Engineer: A lone arginine stands out in this site, among acidic side chains, alanines and prolines. The target is a bacterial DUF1330 domain-containing protein, and the design is a 71-residue minibinder.

Target sequence: MPNDSRPKGYWVAHVDVHDMERYKDYINANGPVFAEYDARFLVRGGGREVREGQFRSRTVVIEFKDFETAKACYDSMAYQDAKALRDPVSAGDMQIIEGYGE

Starting binder: QSLKKLSKKEKRKARQRIRQLRKLIKKVKRRLAAAAAAGGKADPKAVAISKFILRIMQRALRYVRRELASQ

Analyst: That arginine is the target's R22, and the binder meets the site with two helices. All the structures here are computed, and each effect on binding is a judgment drawn from those models, with nothing measured.

Engineer: Is L to V at position 21 of the binder an upgrade?

Analyst: No, it is predicted to be a sideways move. L21, on the first helix, only grazes the target's L85, and the shorter valine has no steady contact. That touch seems dispensable.

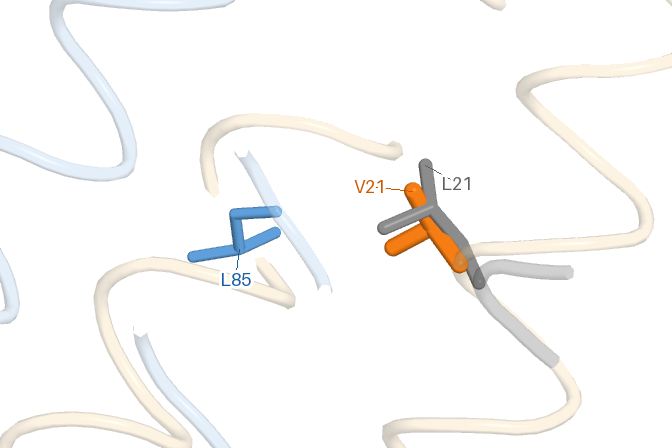
L to V at position 21 near the target's L85, with the old side chain gray, the new one orange and target residues blue. In every panel, a dashed line is a polar contact in that particular model; the text goes by what most predictions agree on, which may be fewer bonds.

Engineer: What is the verdict on K to H at position 27?

Analyst: Neutral, as modelled. On the first helix, lysine and histidine alike just brush the target's D81, so the lysine's charge probably contributes little.

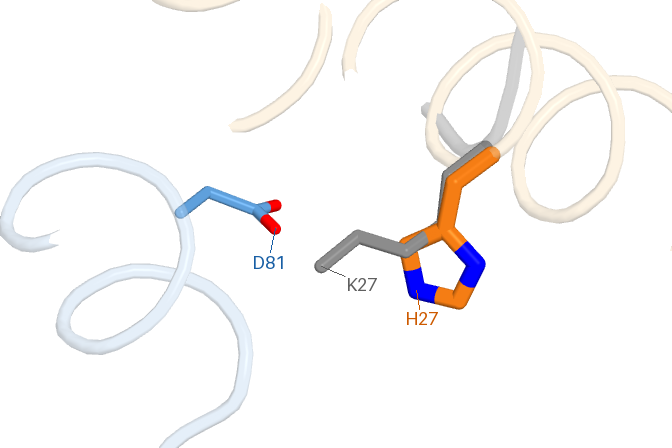
K to H at position 27, beside the target's D81.

Engineer: Does K to Q at position 27 weaken or strengthen the grip?

Analyst: Neither, the predicted grip is essentially unchanged. The uncharged glutamine gives up even that faint contact with the target's D81, which again suggests a peripheral position.

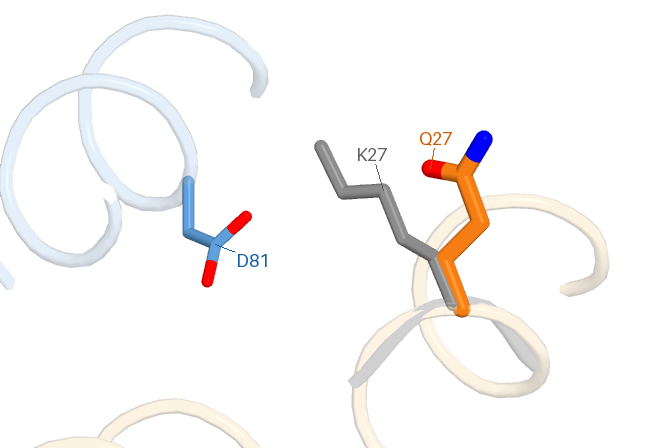
K to Q at position 27, with the target's D81.

Engineer: Does R to N at position 31 improve on the working design?

Analyst: No, it is a predicted downgrade. R31, on the first helix, lies against the target's M77 and forms a salt bridge with its D81. Asparagine keeps the M77 contact but is short and neutral, and losing the bridge may be part of the cost.

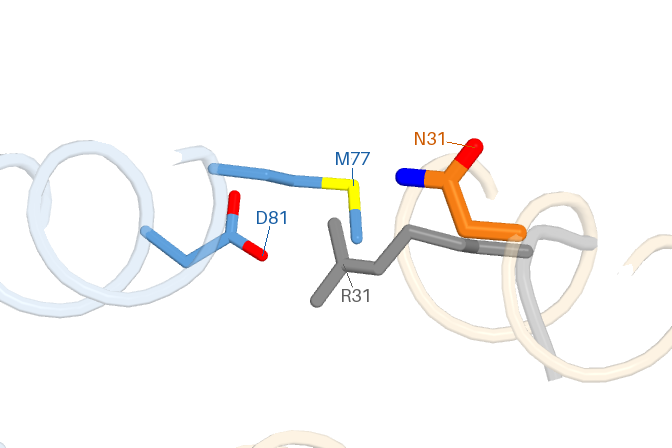
R to N at position 31, with the target's M77 and D81.

Engineer: And the verdict on I to A at position 56?

Analyst: Computed to be neutral. I56, on the second helix, covers the target's D25, N28 and A29, while alanine reaches only A29. The binder's I53 loses A29, but its F52 gains that contact and its A60 meets D25, so neighbors may compensate.

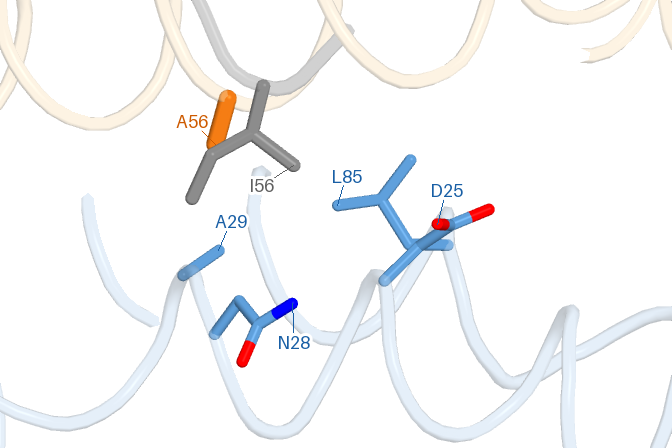
I to A at position 56, with the target's D25, N28, A29 and L85.

Engineer: How does R to K at position 31 affect the grip?

Analyst: It is predicted to weaken it greatly. Lysine keeps both the packing on the target's M77 and the salt bridge with D81, so the contacts don't explain the drop. Arginine's broad, flat tip may offer geometry that charge alone cannot.

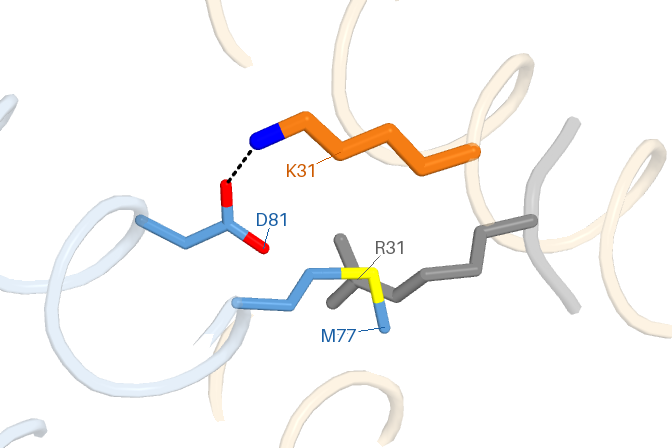
R to K at position 31, facing the target's M77 and D81.

Engineer: Is R to Y at position 17, together with A to D at position 46, an upgrade?

Analyst: Yes, a predicted upgrade, and the working design takes both mutations. R17, on the first helix, puts a positive charge near the target's R22. Tyrosine removes that likely repulsion and lays its ring against R22, P88 and V89, while the binder's V64 also reaches R22. On the second helix, A46 has no steady contact, and aspartate there sits near the like charge of the target's E36. The tyrosine's chemistry looks more favorable, but this variant cannot separate the two.

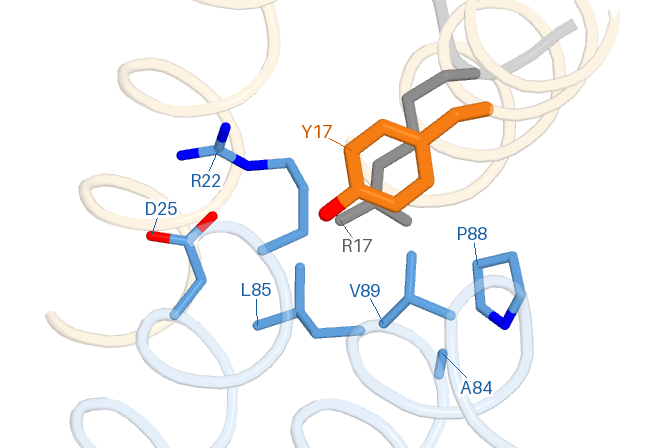
R to Y at position 17, with the target's R22, P88 and V89 among the residues drawn.

Engineer: What about the verdict on S to K at position 50 with I to W at position 53?

Analyst: Severely detrimental in the prediction. On the second helix, S50 skims the target's D81, and I53 nestles against A29, A78 and D81. With both mutations, the model cannot place the binder with confidence. Tryptophan may be too bulky, though the lysine could also be responsible.

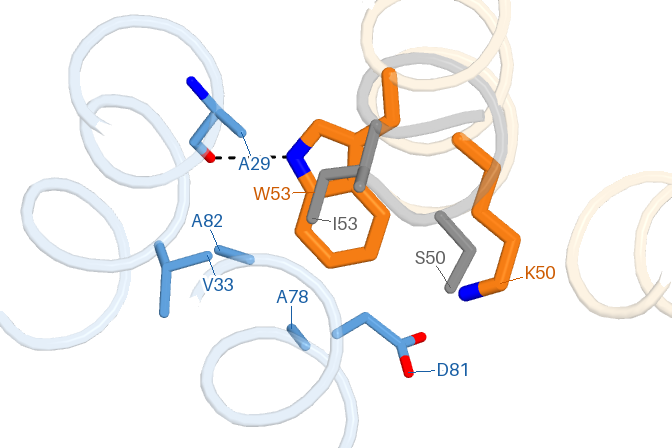
I to W at position 53 and S to K at position 50, with the target's A29, V33, A78, D81 and A82.

Engineer: Does I to N at position 53, alone, tighten or loosen the grip?

Analyst: It loosens it sharply, as modelled. Asparagine trades the isoleucine's packing for a hydrogen bond to the backbone of the target's A78, and the binder's M57 loses touch with the target's L85. A polar group seems a poor substitute on this alanine-lined surface.

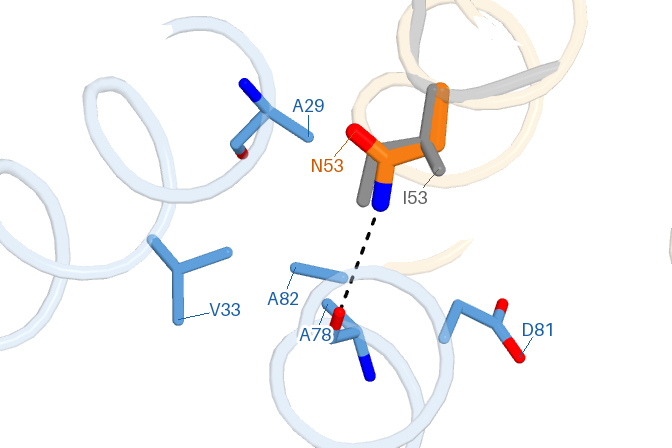
I to N at position 53, among the target's A29, V33, A78, D81 and A82.

Engineer: With Y17 and D46 in the working design, is R to K at position 31 an upgrade?

Analyst: No, it is again a predicted downgrade, though a less steep one. The contacts with the target's M77 and D81 persist. Elsewhere, the binder's E67 gains a salt bridge with R22 and its Y17 loses V89. The cause stays unclear, but arginine is favored in both settings.

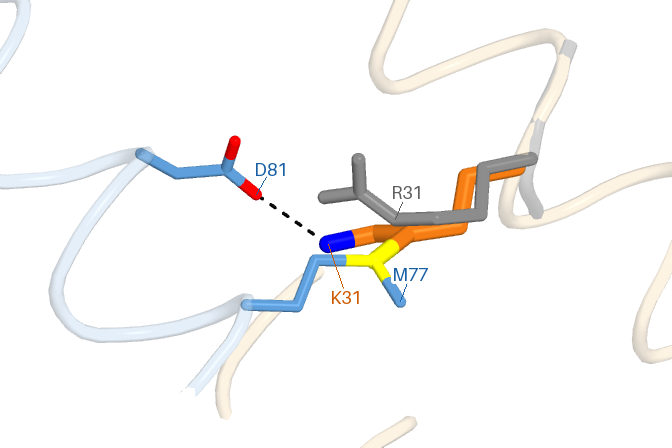
R to K at position 31 in the Y17 and D46 design, with the target's M77 and D81.

Engineer: Your verdict on A to S at position 14?

Analyst: Beneficial, by prediction, so S14 joins the working design. Alanine at this first-helix position has no steady contact, whereas serine's small hydroxyl makes a hydrogen bond with the target's R22. That bond plausibly outweighs the packing lost as the binder's Y63 and V64 leave R22 and its Y17 leaves V89.

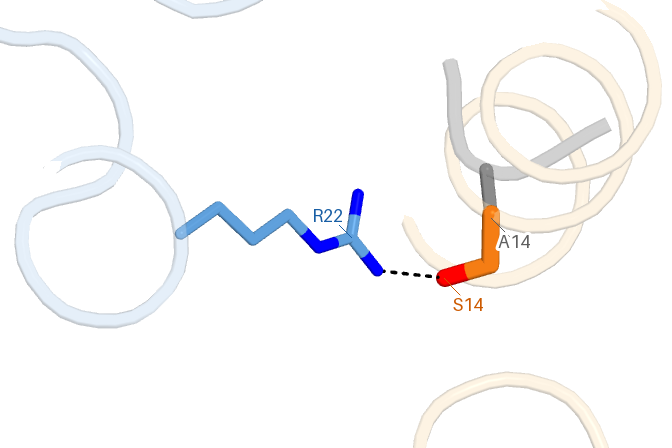
A to S at position 14, next to the target's R22.

Engineer: Is the grip weaker or stronger with S to N at position 7?

Analyst: Neither, the computed grip is about the same. This position lies in a binder loop, and neither polar side chain makes steady contact with the target.

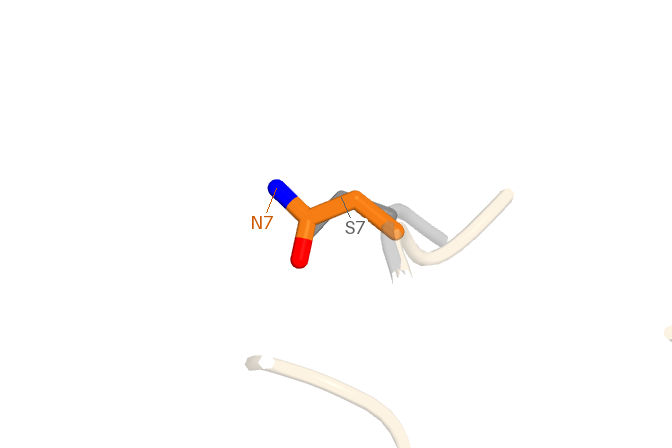
S to N at position 7, with no target residue close enough to draw.

Engineer: Is F to N at position 52 a step up?

Analyst: No, the models make it a step down. F52, on the second helix, rests on the target's P32, and aromatic rings pair well with proline's ring. The smaller, polar asparagine holds no steady contact, which probably accounts for the loss.

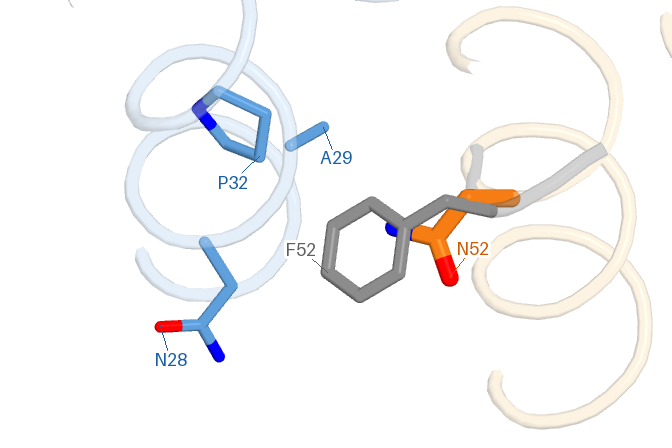
F to N at position 52, with the target's N28, A29 and P32.

Engineer: The verdict on I to H at position 56?

Analyst: Predicted to be strongly detrimental. Of the isoleucine's partners on the target, D25, N28 and A29, histidine keeps only N28. The binder's Y17 gains a hydrogen bond to D25 and its D43 moves clear of E36, without rescuing the variant. Since alanine is tolerated here, a poorly fitting polar ring is a likelier cause than lost contact alone.

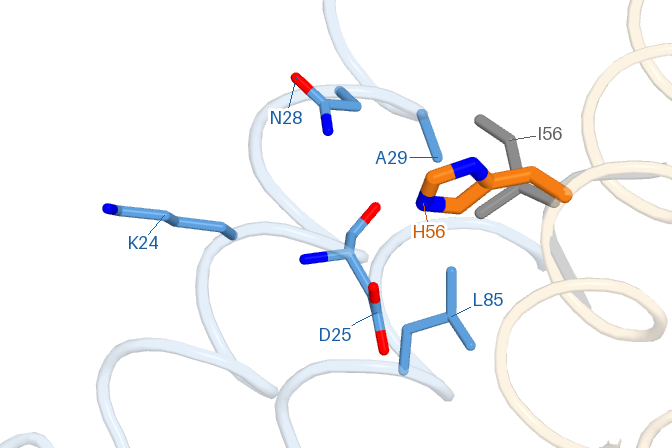
I to H at position 56, with the target's D25, N28 and A29 among the residues drawn.

Engineer: What does S to I at position 14 do to the grip?

Analyst: It is expected to weaken it. Isoleucine cannot make serine's hydrogen bond to the target's R22 and finds no steady contact of its own. The binder's Y63 returns to R22, while its Q20 loses P88. With alanine also trailing serine, the hydroxyl appears to be what counts.

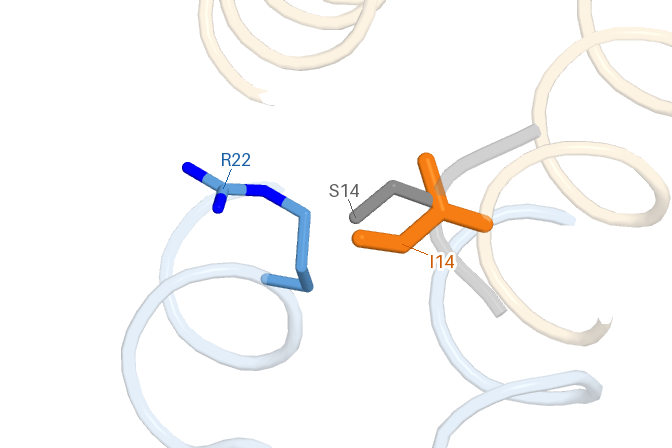
S to I at position 14, beside the target's R22.

Engineer: Is I to A at position 49 an upgrade over the working design?

Analyst: Yes, it is a predicted upgrade, and the mutation is kept. I49, on the second helix, presses on the target's P32, E36 and A78, while alanine only brushes M77 and A78. Around it, the binder's K45 regains a salt bridge with E36, D46 settles on M77, and F52 takes over the A29 contact from I53. The binder's D43 and D46 also escape E36's like charge. Less bulk may let the helix seat better.

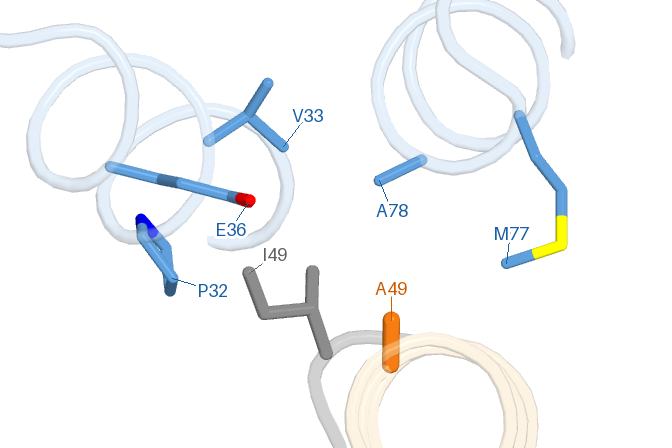
I to A at position 49, with the target's P32, V33, E36, M77 and A78.

Engineer: Which design comes out best overall?

Analyst: The one carrying S14, Y17, D46 and A49. It is predicted to bind far better than the start, with a confidently modelled interface.

Final binder: QSLKKLSKKEKRKSRQYIRQLRKLIKKVKRRLAAAAAAGGKADPKDVAASKFILRIMQRALRYVRRELASQ

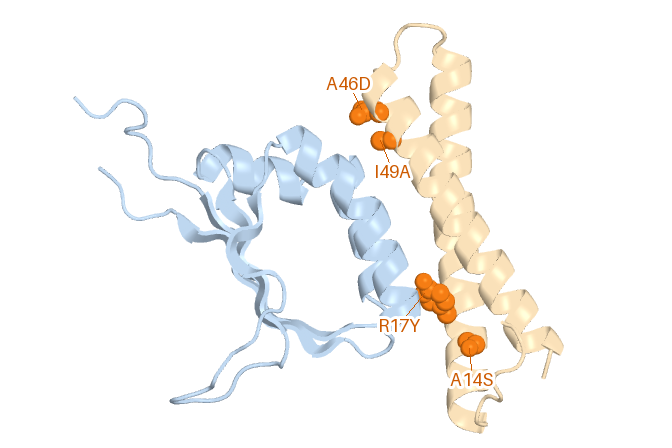
The final complex, with the target pale blue, the binder pale orange and the side chains that differ from the start as orange spheres.

Engineer: So what does this target want from a binder?

Analyst: Around the target's R22, the predictions favor a small hydrogen-bonding serine at binder position 14 and a tyrosine at 17 that also covers P88, though that tyrosine is only seen together with D46. At 31 they favor arginine specifically, lying on M77 and bridging to D81. On the second helix, they favor phenylalanine at 52 over P32 and A29, isoleucine at 53 against D81, and isoleucine or alanine at 56. A small side chain at 49 is preferred, and comes with binder K45 pairing with E36. The binder's Q20 and L24 complete the interface on P88 and A84, although no variant probes them.

Binder positions 7, 21 and 27 appear tolerant of the mutations tried. The predictions disfavor lysine or asparagine at 31, isoleucine at 14, asparagine at 52 or 53, histidine at 56, and the pairing of lysine at 50 with tryptophan at 53.